# Mutations in an antibody Fv against a glutaredoxin domain-containing protein

The target is a glutaredoxin domain-containing protein from Pentapetalae: MDRVRELASKKAAVIFTKSSCYMCHSITQLFYELGASPAVHELDKDAYGREMEWALRSMGCNPSVPAVFIGGKFVGSSKDVISLHVDGSLKQMLMAAKAIWF

The starting Fv, numbered sequentially along its heavy (H:) and light (L:) chains: VH: QVQLVQSGAEVKKPGASVKVSCKASGYNITKYGIHWVRQAPGQGLEWMGYILFEDGNTKYNEKFKGKATMTSDTSASTAYMELSSLRSDDTAVYYCARINRPRPTMLYWGQGTTVTVSS VL: DIVMTQSPSTLSASVGDRVTITCKASQSIYDDLAWYQQKPGKAPKLLISDTDKLQSGVPSRFSGSGSGTEFTLTISSLQPDDFATYFCQQHHDGTITFGQGTKLEIK

This is the structural model for those sequences.
């Protein structure tokens, strides 16, 4: 819990991933296309990865990755992000967090 | 090849204005802003802001609000930066630049436009 | 605003030397730091993004490190072409600020 919140607060956009997660790469690429450069934390390459995955599931992230934070606030996993993207809210959240450059 | 080509050097008196141009080519200009950066003689770099071609929206460094006005002409692929009420301390080289999106790091630069303000 | 302070202001070194330039941020900027090289009469050239990510075409003798508030640019074996002024740049809080520059003079 504390490590997840600490890492999620350090940049305007933060994505927790696993190296083998195909949707994680797709969501990360979506952020790049929107003009954001999120911090990407790979759970499978972190010594505390299991604890962080547990924490993310406890916060309601299902599946546990990708887990997306904008402005330090939990947004959701891939379905939540895609839904927000389709209605234009994702871009607005990123702009409000000062995560997008042109 | 991405290119940013700026207008030539200007010599102005205090109180005048100047308009510097930056013509962009070699990429989809509607996907990126044009950033402006100034460098006073012997000094460091100062970010002034950017403008978007698509809608003309701007983001200014607060320091330069009221001094600089950024505009664009998408059909001419050209961004402009106008400096008003010139003072001697506005003497600088003014660069246009484009970032390496999504990173706001200036990958492509114009050649610079020297603006000299002297009485 | 986030103030970026570079040290030293001027550095003299010989070809083959290992040189280090430091950039300090007034508050944590995570890894949101870039390095530029500028030669007299020329526009700056981007060397490094995200603290340690070398731009394509930049020689491998250049490297970056650091995090949070303290960052370094290192040239492992100084070459004659490296005579220039170096700037750091942050982009952490929706603003861009540069350090004041470090002039690298080759003896």
């Amino acid at each position: 819990m504390d490590r997840v919140r600490e890492l999620a607060s350090k940049k305007a956009a933060v994505i927790f991933t696993k190296s083998s997660c195909y949707m994680c790469h797709s969501i990360t690429q979506l952020f790049y296309e929107l003009g954001a450069s999120p911090a990407v934390h790979e759970l499978d390459k972190d010594a505390y990865g299991r604890e962080m995955e547990w924490a993310l599931r406890s916060m309601g992230c299902n599946p546990s990755v990708p887990a997306v934070f904008i402005g330090g606030k939990f947004v959701g996993s891939s379905k939540d992000v895609i839904s927000l993207h389709v209605d234009g809210s994702l871009k607005q959240m990123l702009m409000a967090a000062k995560a997008i450059w042109f | 090849q991405v290119q940013l080509v700026q207008s030539g050097a200007e010599v102005k008196k205090p109180g005048a204005s100047v308009k510097v141009s930056c013509k962009a080519s070699g990429y989809n200009i509607t996907k990126y802003g044009i950033h402006w950066v100034r460098q006073a003689p012997g000094q460091g770099l100062e970010w002034m802001g950017y403008i978007l071609f698509e809608d003309g929206n701007t983001k200014y460094n607060e320091k330069f609000k009221g001094k600089a006005t950024m505009t664009s002409d998408t059909s001419a692929s050209t961004a402009y930066m106008e400096l008003s009420s010139l003072r001697s301390d506005d003497t600088a080289v003014y660069y246009c630049a484009r970032i390496n999106r999504p990173r706001p790091t200036m990958l492509y630069w114009g050649q610079g436009t020297t603006v000299t303000v002297s009485s | 605003d986030i103030v970026m302070t570079q040290s030293p202001s001027t550095l003299s070194a010989s070809v083959g030397d290992r040189v280090t330039i430091t950039c300090k941020a007034s508050q944590s900027i995570y890894d949101d730091l870039a390095w530029y090289q500028q030669k007299p009469g020329k526009a700056p050239k981007l060397l490094i993004s995200d603290t340690d990510k070398l731009q394509s075409g930049v020689p491998s003798r250049f490297s970056g490190s650091g995090s949070g508030t303290e960052f370094t640019l290192t040239i492992s074996s100084l070459q004659p072409d490296d005579f220039a002024t170096y700037f750091c740049q942050q982009h952490h809080d929706g603003t861009i600020t540069f350090g004041q520059g470090t002039k690298l003079e080759i003896k």

All structures and binding changes described here are computed predictions, not measurements.

## Arginine in place of H:Lys59, isoleucine in place of L:Asp32

H:Lys59, in CDR-H2, grazes target Trp101, while L:Asp32, in CDR-L1, forms a salt bridge with target Lys11. The predicted effect on binding is favorable, and both mutations are carried forward.

The Fv shifts, with H:Arg59 lying against Trp101 and L:Ile32 against target Tyr32. H:Arg103 gains a hydrogen bond to the Tyr32 backbone, while H:Arg101 loses its bonds to the target backbone. Better cover for the aromatic rings may outweigh the losses, though neither mutation can be credited alone.

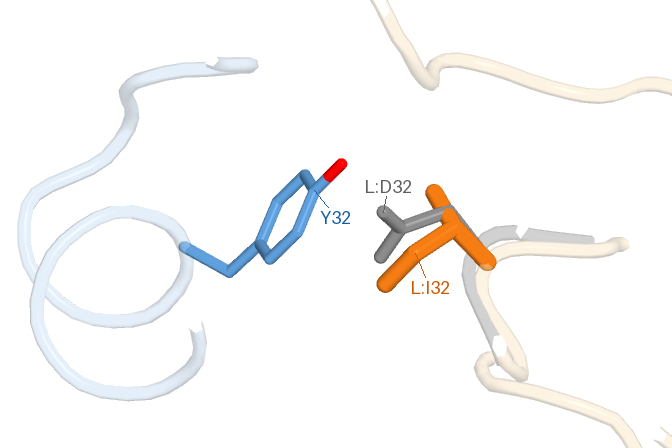
Isoleucine in place of L:Asp32 beside target Tyr32, with the old binder laid onto the new pose, the old side chain gray, the new one orange and the target blue. Throughout, dashed lines are the polar contacts of just the one model drawn; the text follows the consensus of the predictions, so the two can differ.

## Isoleucine in place of H:Gly33, valine in place of L:Asp93

H:Gly33, in CDR-H1, lies just within reach of target Phe102. L:Asp93, in CDR-L3, touches target Ala39 and holds Lys11 through a salt bridge and a backbone hydrogen bond. Predicted binding after these mutations is greatly reduced.

No reliable pose emerges. Crowding near Phe102 and loss of the charge pair are both plausible causes.

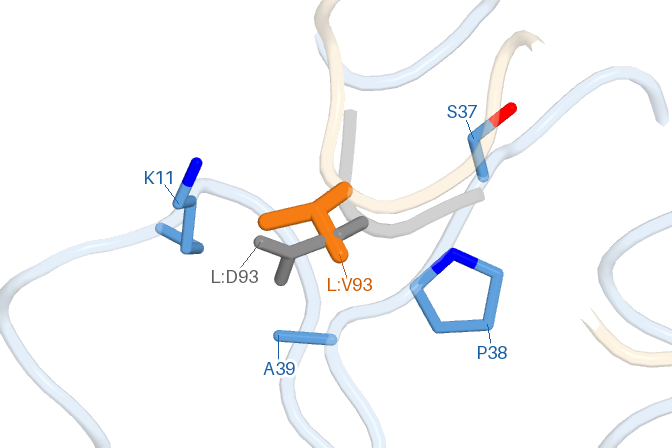
Valine in place of L:Asp93, laid onto the earlier pose near target Lys11 and Ala39.

## Phenylalanine in place of H:Ile99

H:Ile99, in CDR-H3, rests against target Trp101 and Phe102. This candidate is modelled as a severely impaired binder.

Phenylalanine touches the same residues, so the contacts do not explain the loss. Its larger, flat ring may fit them less well than a branched aliphatic chain.

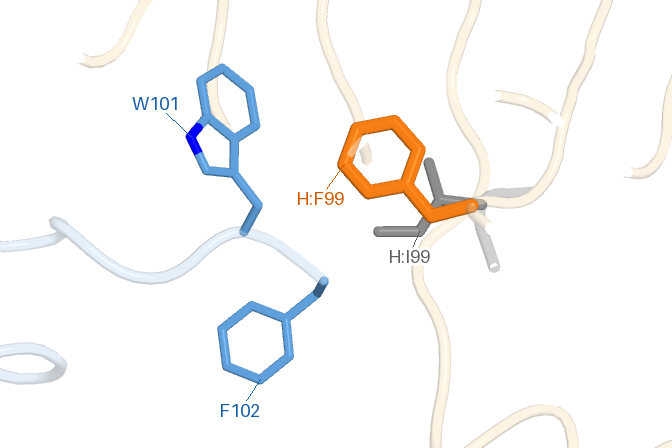
Phenylalanine in place of H:Ile99, with target Trp101 and Phe102.

## Phenylalanine in place of L:His92, glutamine in place of L:Gly94

In CDR-L3, L:His92 hydrogen-bonds to target Tyr32 and touches Val40, while L:Gly94 bonds backbone to backbone with target Ser37. The computation gives weaker binding.

Phenylalanine meets Tyr32 and Val40 but cannot supply the hydrogen bond. Glutamine keeps the Ser37 bond and adds one to the backbone of target Ala12. The lost histidine bond may cost more than glutamine returns.

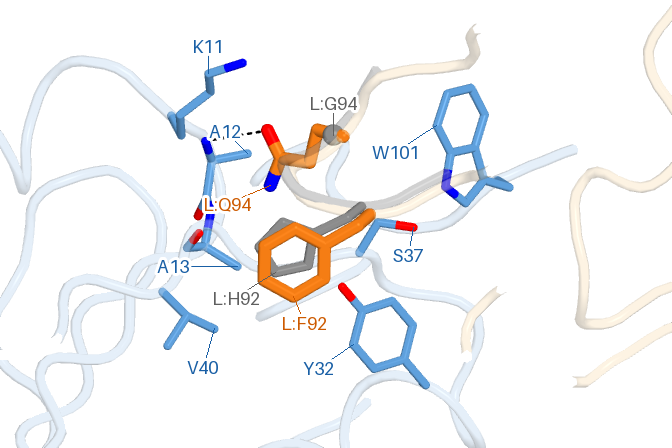
Phenylalanine in place of L:His92 and glutamine in place of L:Gly94, with target Ala12, Tyr32, Ser37 and Val40.

## Tyrosine in place of L:His91, glutamine in place of L:Gly94

L:His91, also in CDR-L3, leans on target Tyr32 and bonds to Ser37 through both backbone and side chain. L:Gly94 bonds to the same serine. The predicted verdict is unfavorable.

Tyrosine retains only the backbone bond. Glutamine lies against target Lys11, Ala12 and Ser37, and L:Asp93 loses its salt bridge. The missing histidine contacts may be responsible, although glutamine, shared with the previous candidate, could also contribute.

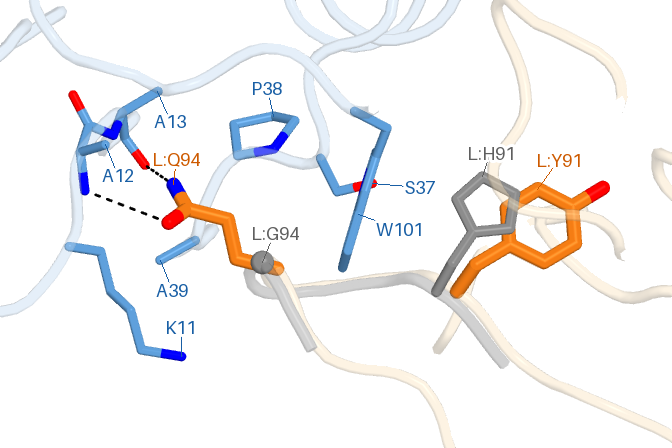
Tyrosine in place of L:His91 and glutamine in place of L:Gly94, with target Lys11, Ala12 and Ser37.

## Glutamate in place of L:Gly94

L:Gly94 offers only its backbone bond to target Ser37. With this single mutation, predicted binding improves, and glutamate joins H:Arg59 and L:Ile32 in the best design so far.

Glutamate preserves that bond, settles against target Lys11 and Ala12, and hydrogen-bonds to the backbone of Ala12 and Ala13. Carboxylates are good acceptors for backbone NH groups, which probably explains the gain. The nearby lysine may also favor a negative charge.

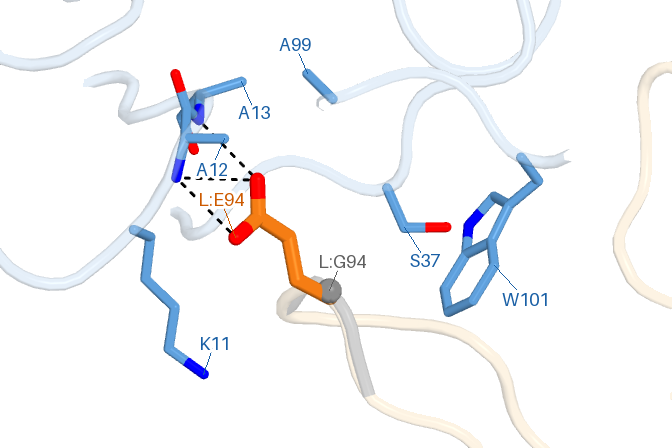
Glutamate in place of L:Gly94, with target Lys11, Ala12, Ala13 and Ser37.

## Lysine in place of H:Arg101, histidine in place of L:Glu94

H:Arg101, in CDR-H3, contacts target Phe102 and sits near the like charge of Lys91. L:Glu94 holds the backbone of target Ala12 and Ala13. The candidate is predicted to be a poorer binder.

Lysine keeps the Phe102 contact and no longer approaches Lys91. Histidine touches target Ser37 and Ala99 but gives up the bonds to Ala12 and Ala13, which seems the likelier source of the loss.

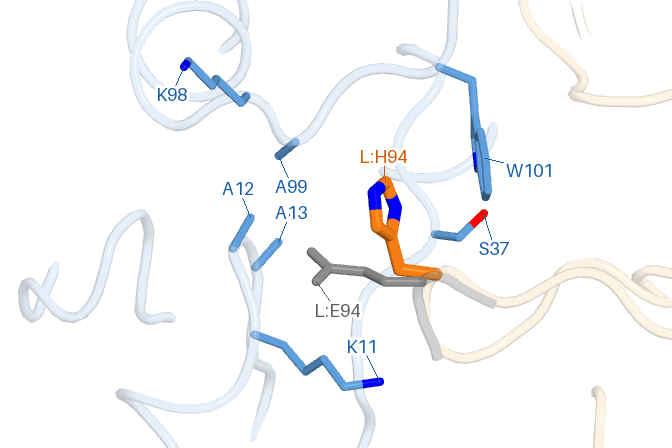
Histidine in place of L:Glu94, with target Ala12, Ala13, Ser37 and Ala99.

## Lysine in place of L:Glu94

This mutation reverses the charge of the residue facing target Lys11, Ala12 and Ala13. Computed binding is far weaker.

The pose shifts, and lysine merely brushes target Ala12, Ala97 and Trp101. H:Arg103 loses its salt bridge with target Glu33. Lysine's charged amine cannot accept hydrogen bonds and may be repelled by Lys11, supporting the case for a carboxylate here.

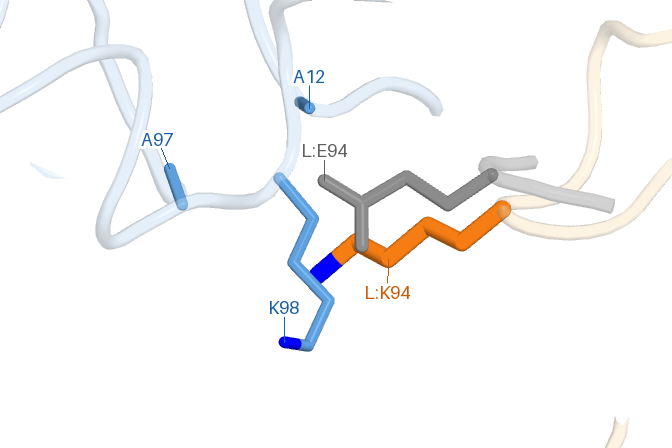
Lysine in place of L:Glu94 near target Ala12, Ala97 and Lys98, with the old binder laid onto the new pose.

## Threonine in place of H:Arg59, phenylalanine in place of H:Pro104

H:Arg59 and the CDR-H3 residue H:Pro104 both lie against target Trp101. The prediction for this pair is strongly unfavorable.

The complex cannot be placed with confidence. Threonine may be too short to reach the tryptophan, and phenylalanine may crowd it or alter a loop that proline stiffens.

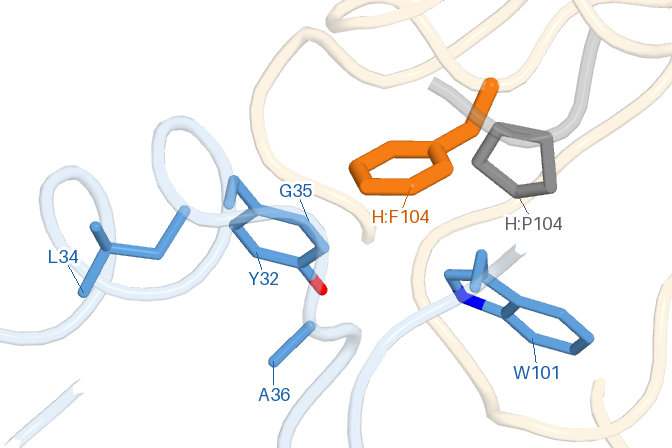
Phenylalanine in place of H:Pro104, laid onto the earlier pose near target Gly35 and Trp101.

## Aspartate in place of L:Ile32, leucine in place of L:Glu94

L:Ile32 contacts target Tyr32, and L:Glu94 bonds to target Ala12, Ala13 and Ser37. Expected binding after these mutations falls sharply.

The restored aspartate regains its salt bridge with target Lys11, and several starting contacts return as the pose shifts. Leucine touches only target Lys98. The salt bridge apparently cannot replace the combined contributions of isoleucine and glutamate.

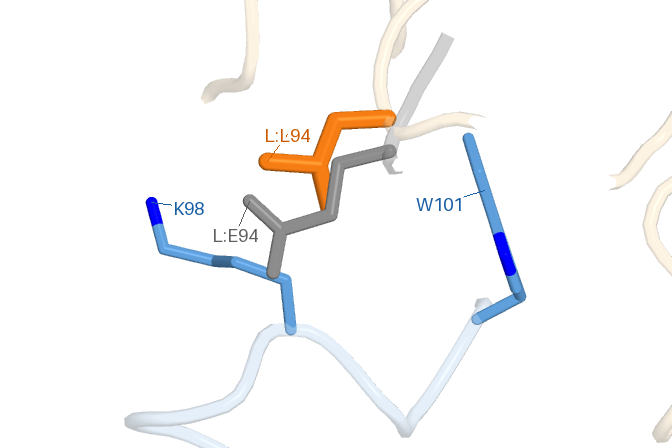
Leucine in place of L:Glu94 near target Lys98 and Trp101, with the old binder laid onto the new pose.

## Arginine in place of H:Pro104, tryptophan in place of L:His91

H:Pro104 borders target Trp101, while L:His91 engages target Tyr32 and Ser37. This candidate is modelled as a much poorer binder.

Its pose is too uncertain to assign contacts. Both replacements are larger and may overfill the interface.

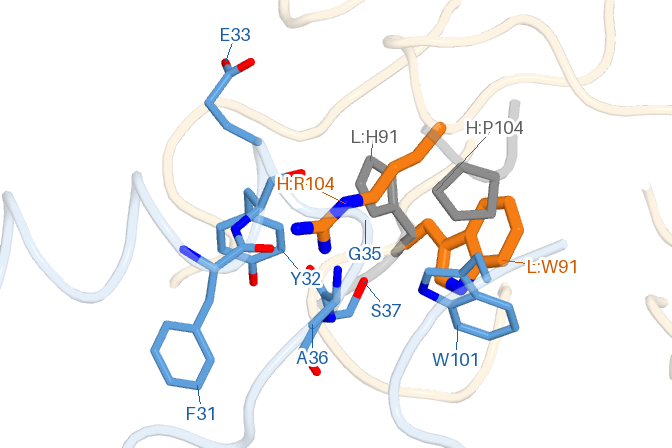
Arginine in place of H:Pro104 and tryptophan in place of L:His91, laid onto the earlier pose near target Tyr32, Ser37 and Trp101.

## Glycine in place of H:Tyr50

H:Tyr50, in CDR-H2, presses against target Trp101 and Phe102 and hydrogen-bonds to the Ile100 backbone. The computed result is weaker binding.

Glycine makes no lasting contact with the target. Losing the aromatic surface and the hydrogen bond together is the likely cause.

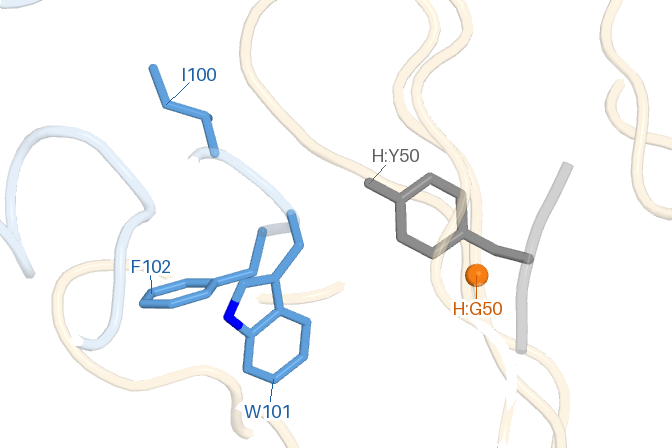
Glycine in place of H:Tyr50, with target Ile100, Trp101 and Phe102.

## Isoleucine in place of H:Arg59, tryptophan in place of L:His91

H:Arg59 flanks target Trp101, and L:His91 spans target Tyr32 and Ser37. The predicted binding verdict is very unfavorable.

The Fv moves, bringing H:Ile59, H:Tyr50 and H:Leu52 onto target Met95, while L:Trp91 finds no steady partner. Both candidates carrying this tryptophan fare badly, suggesting that it is too bulky, though neither isolates it.

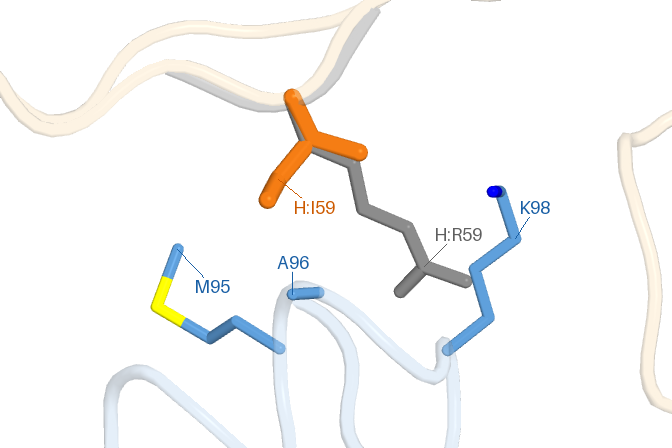
Isoleucine in place of H:Arg59 near target Met95, Ala96 and Lys98, with the old binder laid onto the new pose.

## Valine in place of H:Tyr50

The tyrosine contacts target Ile100, Trp101 and Phe102. With valine there, modelled binding is greatly reduced.

Valine only skims Phe102, and a new hydrogen bond from H:Arg59 to the backbone of target Lys98 does not compensate. A small hydrophobic group seems unable to replace the ring. The contacts leave unexplained why valine fares worse than glycine.

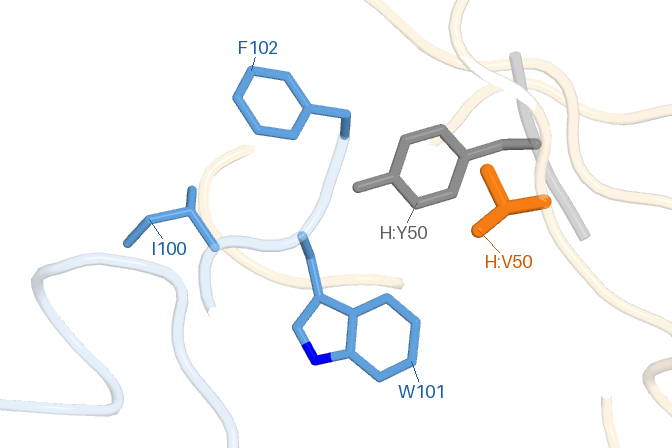
Valine in place of H:Tyr50, with target Ile100, Trp101 and Phe102.

## Aspartate in place of L:Tyr30, histidine in place of L:Glu94

L:Tyr30, in CDR-L1, rests on target Val40, and L:Glu94 bonds to target Ala12, Ala13 and Ser37. The computation gives much weaker binding.

In a shifted pose, aspartate scarcely reaches target Lys11 and histidine moves to target Lys98. Losing both light-chain footholds probably lets the Fv slip.

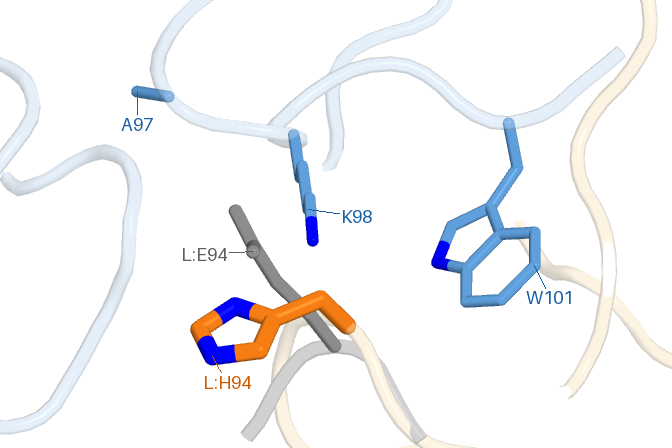
Histidine in place of L:Glu94 near target Ala97, Lys98 and Trp101, with the old binder laid onto the new pose.

## What the target wants from a binder

The best design overall has arginine in place of H:Lys59, isoleucine in place of L:Asp32 and glutamate in place of L:Gly94. It is predicted to bind far better than the starting Fv, through a confidently modelled interface.

Its sequence is: VH: QVQLVQSGAEVKKPGASVKVSCKASGYNITKYGIHWVRQAPGQGLEWMGYILFEDGNTRYNEKFKGKATMTSDTSASTAYMELSSLRSDDTAVYYCARINRPRPTMLYWGQGTTVTVSS VL: DIVMTQSPSTLSASVGDRVTITCKASQSIYDILAWYQQKPGKAPKLLISDTDKLQSGVPSRFSGSGSGTEFTLTISSLQPDDFATYFCQQHHDETITFGQGTKLEIK

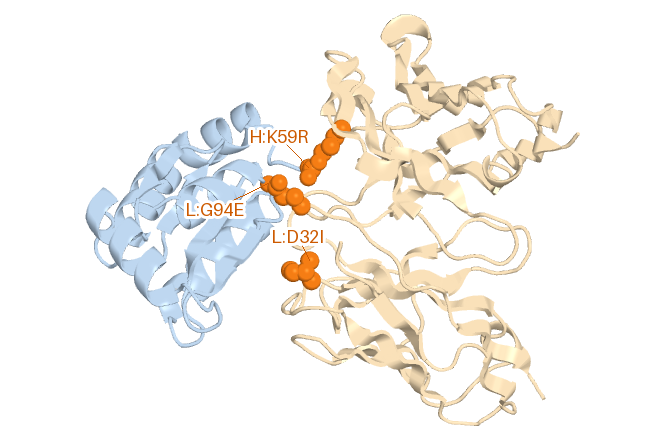
The whole final complex, with the target pale blue, the binder pale orange and the side chains that differ from the start as orange spheres.

The predictions favor a close-fitting enclosure for target Trp101 and Phe102. It calls for tyrosine at H:50, where small residues do poorly, and isoleucine rather than phenylalanine at H:99. H:His35, H:Trp47, H:Leu52, H:Arg59, H:Arg101, H:Pro104 and L:Ile96 complete it.

Opposite target Lys11 to Ala13, they favor glutamate at L:94, whose carboxylate can reach the backbone. This is the only gain traced to a single mutation. Paired mutations suggest, less firmly, a long side chain at H:59, hydrophobic residues at L:32 and L:30 against target Tyr32 and Val40, and hydrogen-bonding histidines at L:91 and L:92 for target Ser37 and Tyr32.

The predictions argue against a positive charge at L:94, against removing the ring at H:50 and, on paired evidence only, against added bulk at H:33, H:104 or L:91.